The target is a bacterial FERM domain-containing protein.

Target sequence: MSEETAKKPFVVTFINTDDGTYSSQTFQATSGDDARAQAEHYIQKEKMCPNATEVYAVVDNQGVTVWHHPNR

Starting nanobody, numbered sequentially along the chain: QVQLQESGGGLVQAGGSLRLSCAASGSTSSINAMGWYRQAPGKQRELVAHSFSATMTNYADSVKGRFTISRDNAKNTVYLQMNSLKPEDTAVYYCNAQRFSRYGPPDNYWGQGTQVTVSS

A model of the two together, with the target as the first chain:
């Protein structure tokens, strides 16, 4: 019940590896890792092409990139 | 390099409106996203609005329905229309741009900020 568990918006960018296009979605999350996990489930839940769609980067509520794909 | 210049800030009475502009210059051909963040005294910087494309815009809950972000990609300019302003909106507003590259992390560019003061 602490302040560190409060949800805040993270901007997650996706890359389509077949055509190199980017897209983004905002997730209400407690951390960058939480936001990334939600984004991975979003790919599967929305029946996106999981072999062609990857999470590229996660940006926190302060505008700081807190995670990016290691091979991108 | 990318340079960002904000304009349009100032003093306004509660209930009023302001329109912020942010023009990008320099190596702008690969800018993918632009947005606005704000920082009030004694608080952390927070997302206000983010625009990836005409159909991919996001807002902080505290500004939804009052603020509108728009982009003119031909001019590399992003706008923030702020209506129904409240004293709680008082902050320095920063423009942000992100450049995505094929390899490596995205680059972030920040403006110097423009003061918005909303008096009661």
């Amino acid at each position: 019940m602490s302040e560190e568990t409060a949800k805040k918006p993270f901007v997650v960018t996706f890359i389509n590896t077949d055509d190199g296009t980017y897209s983004s979605q905002t997730f209400q999350a407690t951390s960058g890792d939480d936001a990334r996990a939600q984004a991975e489930h979003y790919i599967q839940k929305e029946k996106m092409c999981p072999n062609a769609t990857e999470v590229y980067a996660v940006v926190d509520n302060q505008g700081v990139t807190v995670w990016h794909h290691p091979n991108r | 390099q990318v340079q960002l210049q904000e304009s349009g800030g100032g003093l306004v009475q509660a209930g009023g409106s302001l329109r912020l502009s942010c023009a990008a210059s320099g190596s702008t051909s690969s800018i993918n996203a632009m947005g606005w963040y704000r920082q009030a005294p004694g608080k952390q910087r927070e997302l206000v609005a983010h625009s990836f494309s005409a159909t991919m815009t996001n807002y902080a809950d505290s500004v939804k329905g009052r603020f509108t972000i728009s982009r003119d990609n031909a001019k590399n300019t992003v706008y923030l229309q702020m209506n129904s302003l409240k004293p709680e909106d008082t902050a320095v507003y920063y423009c942000n741009a992100q450049r995505f590259s094929r390899y490596g992390p995205p680059d972030n560019y920040w403006g110097q900020g423009t003061q918005v003061t909303v008096s009661s």

Nothing here was measured in a lab: the structures and all changes in binding are a model's predictions.

The first step makes two swaps in the nanobody's CDR3 loop, Pro105 to His and Asn108 to His, and predicted binding is sharply reduced. Pro105 originally rests against the target's His68, while Asn108 hydrogen-bonds to the target's Thr65. With the histidines, no reliable binding pose emerges. Losing proline's stiffness or asparagine's hydrogen bond could be responsible, but the pair cannot tell us which. The starting sequence remains the working design.

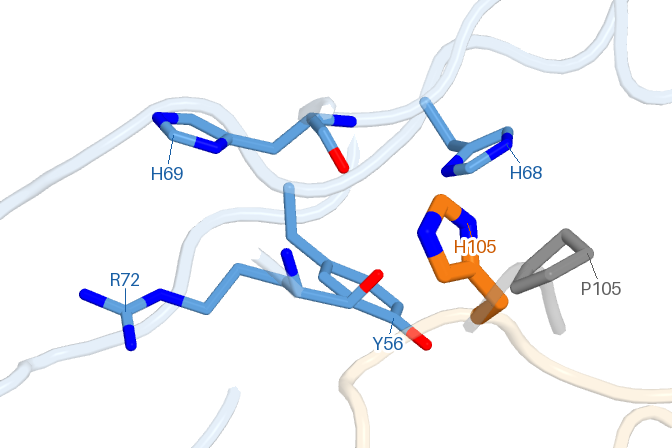
Pro105 to His, overlaid on the earlier pose, with the old side chain in gray, the new one in orange, and target residues Tyr56, His68, His69 and Arg72 in blue. The close-ups each come from a single predicted structure, whose polar contacts are dashed; the text counts only contacts that most of the models share.

Next come Asn58 to Leu in CDR2 and Ser101 to Leu in CDR3, which leave predicted affinity about the same. Asn58 had a hydrogen bond to target Thr26, and the backbone of Ser101 bonded to target Tyr22 and Tyr56. Neither leucine finds a lasting partner, and the binder's His50 also loses touch with target Val11. The contacts don't explain why these losses cost so little. Neither swap is kept.

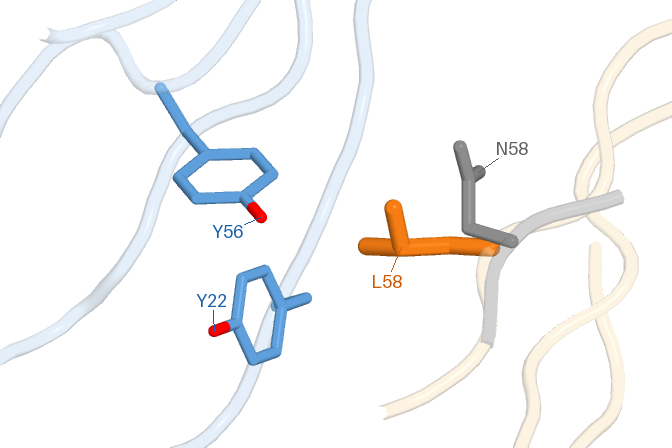
Asn58 to Leu, with the old binder overlaid on the new pose and target Tyr22 and Tyr56 drawn.

Changing Phe100 to Trp and Arg102 to Tyr, both in CDR3, leaves predicted binding essentially unchanged. Tryptophan lies against target Thr13, Tyr22 and Tyr56 just as phenylalanine does, so this patch appears to accept a larger ring. Where Arg102 only grazed the target, Tyr102 leans on its Ile15, Thr17 and His69 and makes a backbone hydrogen bond to its Tyr22. The added contact brings no net gain, and the working design stays put.

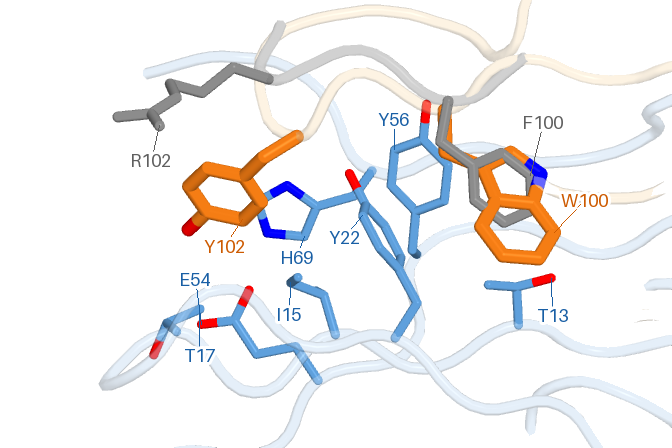
Phe100 to Trp and Arg102 to Tyr, among target residues including Thr13, Ile15, Thr17, Tyr22 and Tyr56.

Phe100 to Ala, made alone, lowers predicted affinity. A methyl group replaces the ring that covered target Thr13, Tyr22 and Tyr56, and the model can no longer place the binder with confidence. A patch lined with tyrosines offers broad, flat surfaces, and alanine is probably too small to reach them.

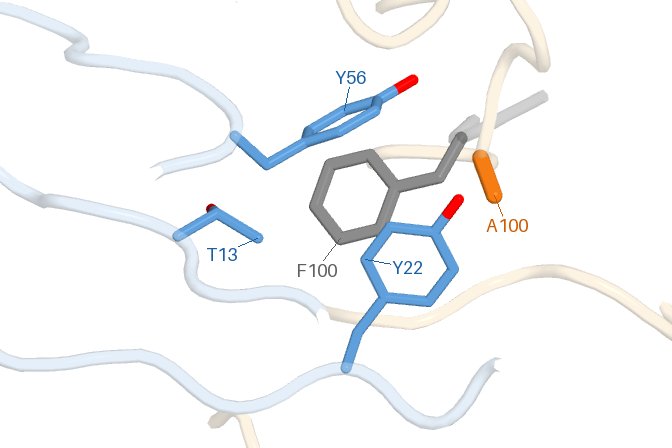
Phe100 to Ala, beside target Thr13, Tyr22 and Tyr56.

Further along CDR3, Pro106 to Trp is disfavored by the calculation. Proline nestles against target Tyr56, Ala57 and Thr65, whereas the tryptophan variant has no well-defined pose. Proline supplies a compact nonpolar surface and also restricts its own backbone, and a bulky indole may spoil both the fit and the shape of the loop.

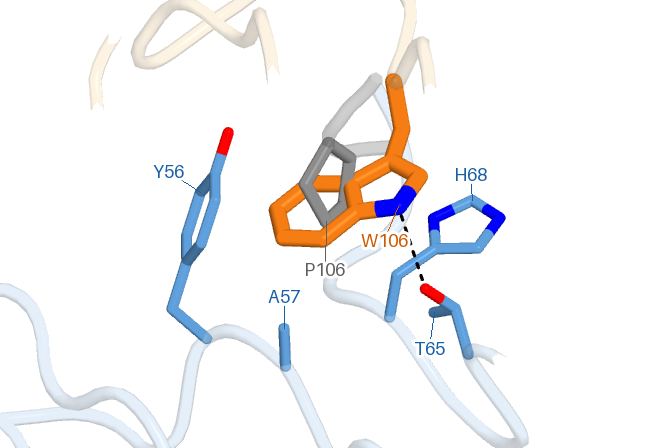
Pro106 to Trp, with target Tyr56, Ala57, Thr65 and His68.

Pairing His50 to Tyr in CDR2 with Phe100 to Tyr makes predicted affinity much lower. In the working design, His50 touches target Val11 and Phe100 occupies the patch around target Tyr22 and Tyr56. The variant's placement is too uncertain to read new contacts. A larger ring might crowd position 50, or the added hydroxyl at 100 might be buried without a partner, but neither swap is tested alone.

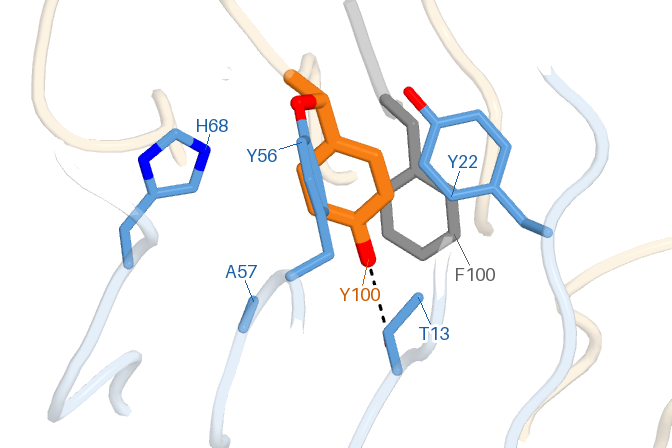
Phe100 to Tyr, surrounded by target Thr13, Tyr22, Tyr56, Ala57 and His68.

The next step combines Phe52 to Leu in CDR2 with Phe100 to Ser, and the calculation strongly disfavors it. Phe52 normally lies along a target strand, over Tyr22, Ser23 and Ser24, so both of the replaced rings were touching target Tyr22. Without them, the binder finds no dependable pose. A small serine at 100 plausibly shares alanine's problem, which leaves the effect of leucine at 52 unknown.

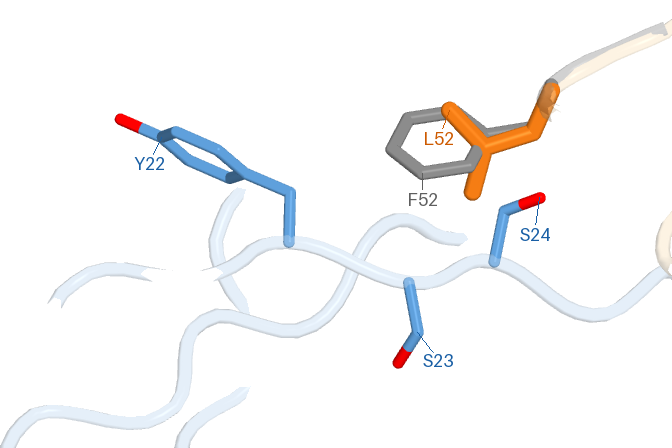
Phe52 to Leu, overlaid on the earlier pose next to target Tyr22, Ser23 and Ser24.

On its own, Asn108 to Lys is expected to reduce affinity greatly. The short, neutral amide that hydrogen-bonds to target Thr65 gives way to a long, positively charged chain, and the pose becomes uncertain. The nearby target residues Val59, Gly63 and Val64 have no negative charge to offer, so lysine may be a poor match in both length and charge.

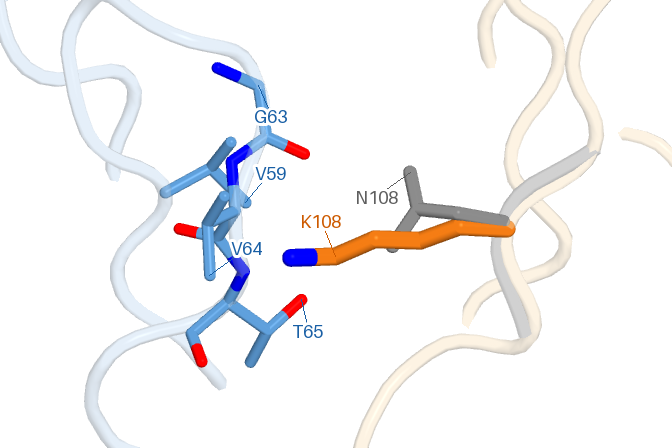
Asn108 to Lys, overlaid on the earlier pose near target Val59, Gly63, Val64 and Thr65.

With Phe52 to Met, predicted binding is greatly improved. Methionine lies against target Tyr22, Ser23 and Ser24, the very residues that phenylalanine touched, so new partners don't account for the gain. A reasonable inference is that a flexible, unbranched side chain follows the surface of this strand more closely than a rigid ring can. The Met52 variant becomes the working design.

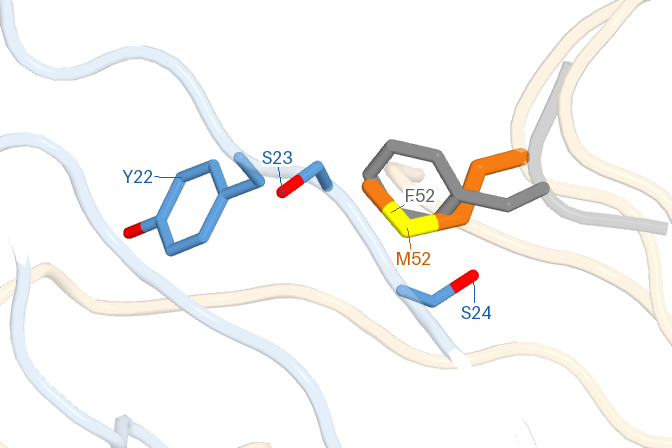
Phe52 to Met, alongside target Tyr22, Ser23 and Ser24.

On that background, Pro106 to Val gives lower predicted affinity. Valine still touches target Tyr56 but gives up proline's contacts with target Ala57 and Thr65. Since the two side chains are nonpolar and similar in size, the result suggests that proline's ring shape, or the bend it gives the backbone, is what suits this site. Pro106 stays.

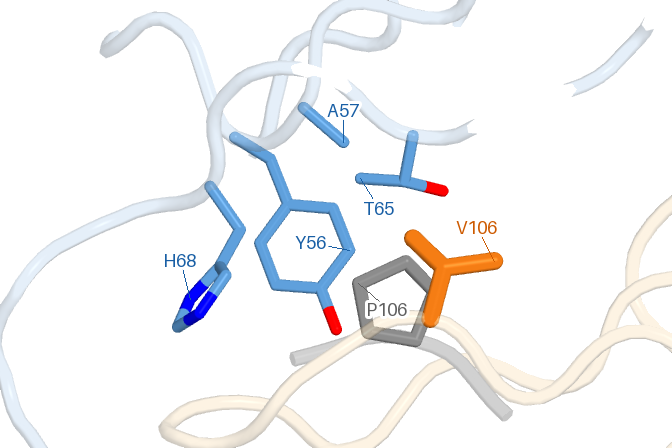
Pro106 to Val, with target Tyr56, Ala57, Thr65 and His68.

Ile31 to Phe in CDR1, together with Gly104 to Phe in CDR3, is expected to enhance affinity. Position 31 makes no consistent contact before or after. The backbone of Gly104 was hydrogen-bonded to target Tyr56 and Asn71, and Phe104 keeps only the Tyr56 bond. Elsewhere, the binder's framework residue Tyr37 gains a contact with target Asn61.

Neither new ring settles against the target, so the benefit may be indirect, perhaps from a less floppy CDR3 once glycine is gone. The credit can't be assigned to either swap, and both join Met52 in the working design.

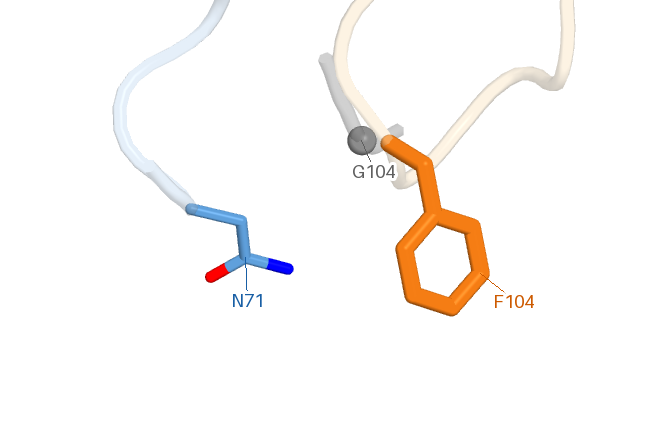
Gly104 to Phe, shown with target Asn71.

Thr55 to Ser, in CDR2, makes no appreciable difference to predicted binding. Neither residue holds a contact with the target, so trimming a methyl group here probably has little to disturb. The working design keeps its threonine.

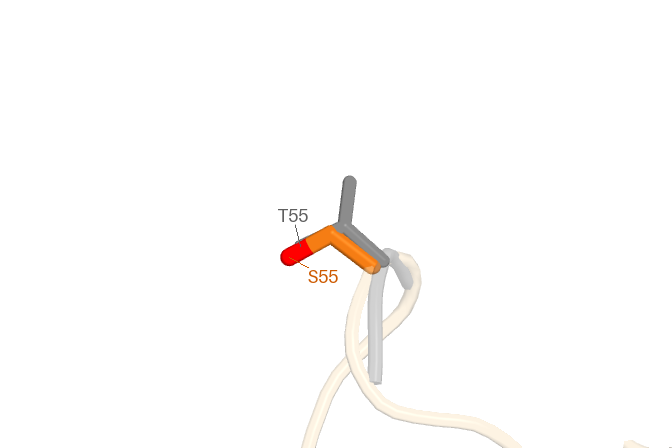
Thr55 to Ser, with no target residue near enough to draw.

Asn58 to Leu returns, now alongside Ser101 to Gly, and predicted binding is severely reduced. In the working design, Asn58 hydrogen-bonds to target Thr26 and the Ser101 backbone to target Tyr56, while the variant yields no trustworthy pose. Leu58 was tolerated earlier alongside Leu101, which casts suspicion on glycine and the freedom it gives the loop. The rest of the binder has changed since then, however, so that reading is tentative.

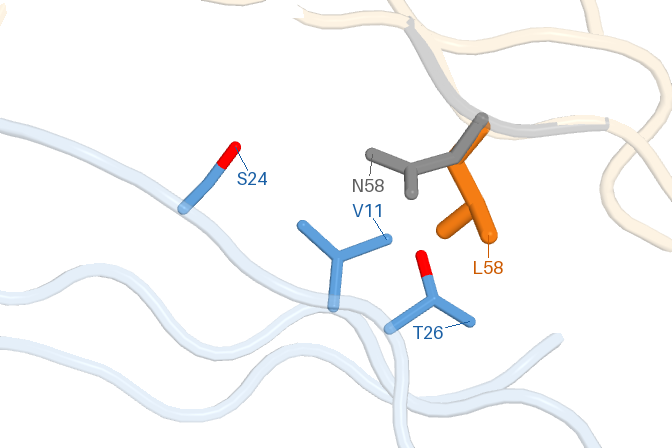
Asn58 to Leu, overlaid on the earlier pose by target Val11, Ser24 and Thr26.

In CDR1, Thr28 to Ile and Ser30 to Lys leave predicted affinity roughly level. One adds nonpolar surface and the other a positive charge, but neither position engages the target in either version. This loop appears to lie outside the interface, and the swaps are not carried forward.

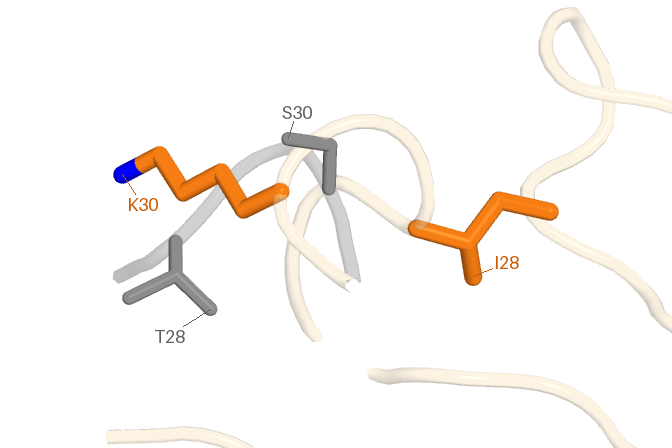
Thr28 to Ile and Ser30 to Lys, with the old binder overlaid on the new pose and no target residue in range.

Combining Thr28 to Ile with Ala54 to Ser in CDR2 is neither favored nor disfavored by the calculation. Both positions lack a stable target contact before and after. Over in CDR3, the binder's Tyr103 comes to rest on target Arg72, while the binder's Arg102 ends up close to that same positive residue. The extra packing and the charge repulsion might offset each other. The working design is unaltered.

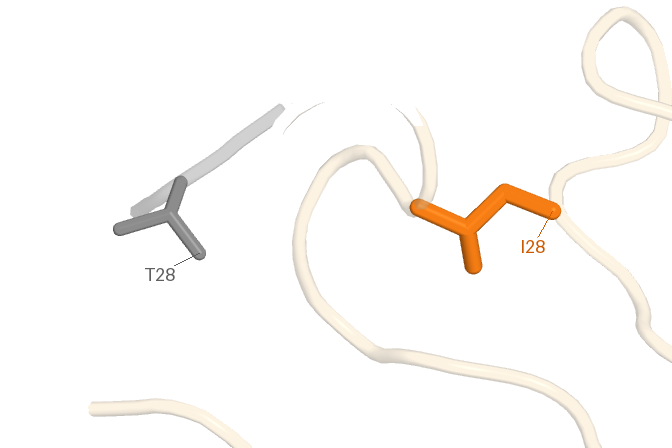
Thr28 to Ile, with the old binder overlaid on the new pose and no target residue close enough to show.

Predicted affinity is lower after Ser101 to Asn and Asn108 to Phe. Position 101 keeps its hydrogen bond to target Tyr56, which it makes through the backbone. Asn108 by now only brushes target Gly63 and Thr65, and its replacement reaches target Val59, but the binder's Tyr37 loses its contact with target Asn61. The new ring may nudge the neighboring framework out of place, though a cost from Asn101 can't be excluded.

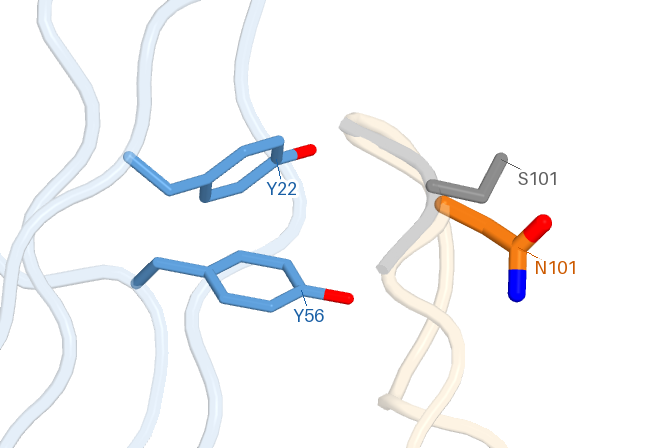
Ser101 to Asn, near target Tyr22 and Tyr56.

Arg102 to Trp with Pro106 to Met is strongly disfavored by the calculation. In the working design, Arg102 now lies against target Ile15 and Thr17, hydrogen-bonds to the backbone of that threonine, and uses its own backbone to bond to target Tyr22. Tryptophan keeps the packing and extends it to target Tyr56, His69 and Arg72, but the hydrogen bonds disappear. Met106 holds on to target Tyr56 and Thr65 while losing Ala57.

The disruption spreads as well: the binder's Phe104 loses its bond to target Tyr56, its Pro105 leaves target His68, and its Tyr37 leaves target Asn61. That looks like a loop shifting out of position, and it fits the earlier losses at 106, although either swap could contribute.

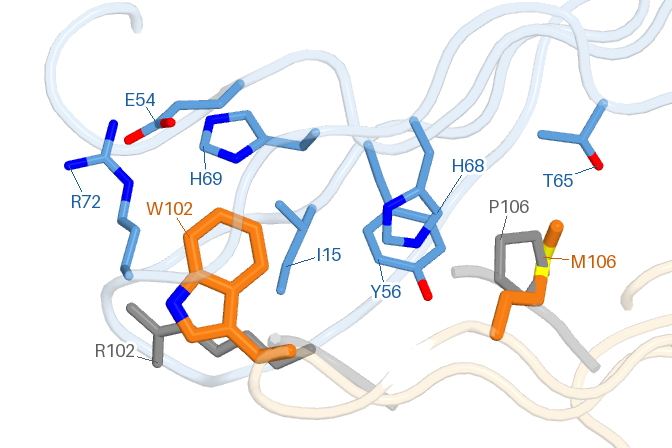
Arg102 to Trp and Pro106 to Met, among target residues including Ile15, Tyr56, Thr65, His69 and Arg72.

The best design overall carries Ile31 to Phe, Phe52 to Met and Gly104 to Phe. Its predicted binding is much better than that of the starting nanobody, and its interface is modelled with confidence.

Final sequence: QVQLQESGGGLVQAGGSLRLSCAASGSTSSFNAMGWYRQAPGKQRELVAHSMSATMTNYADSVKGRFTISRDNAKNTVYLQMNSLKPEDTAVYYCNAQRFSRYFPPDNYWGQGTQVTVSS

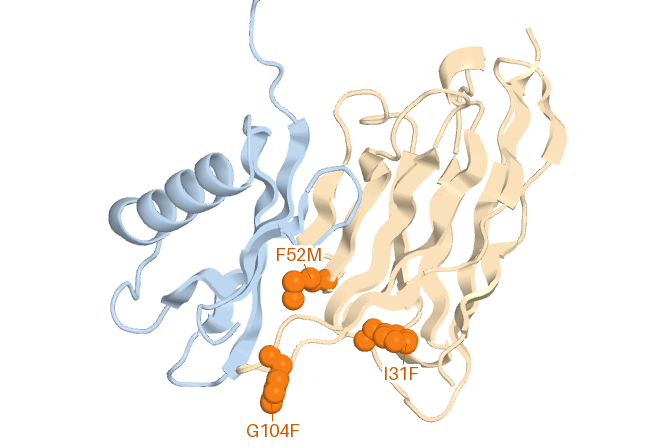
The whole final complex, with the target in pale blue, the binder in pale orange and the side chains that differ from the start as orange spheres.

For this target, the predictions favor a binder whose CDR3 holds its shape around target Tyr56. Position 100 calls for a hydrophobic aromatic ring against target Thr13, Tyr22 and Tyr56: Phe serves, and Trp is tolerated in the one pairing tried. Position 106 prefers proline to every alternative tested. Around them, Pro105 meets target His68, Arg102 meets target Ile15 and Thr17, and the backbones of binder residues 101, 102 and 104 hydrogen-bond to the target's tyrosines.

In CDR2, the clearest preference is for flexible, nonpolar methionine over phenylalanine at 52, along target residues 22 to 24, with the binder's His50, Met56 and Asn58 making supporting contacts. The framework takes part too, as Tyr37, Gln44, Arg45, Leu47 and Trp110 gather around the target loop from Asn61 to Gly63, although none of them is varied. Phe31 and Phe104 are favored as a pair, while the swaps at 28, 30, 54 and 55 make little predicted difference.

The calculations argue against a small residue at 100, against replacing Pro106, and against lysine at 108, where histidine and phenylalanine also appear only in disfavored pairs. Glycine at 101 deserves caution on similar paired evidence. They also discourage adding bulk just to touch more of the target, since the largest predicted gain comes from a side chain that keeps exactly the same partners.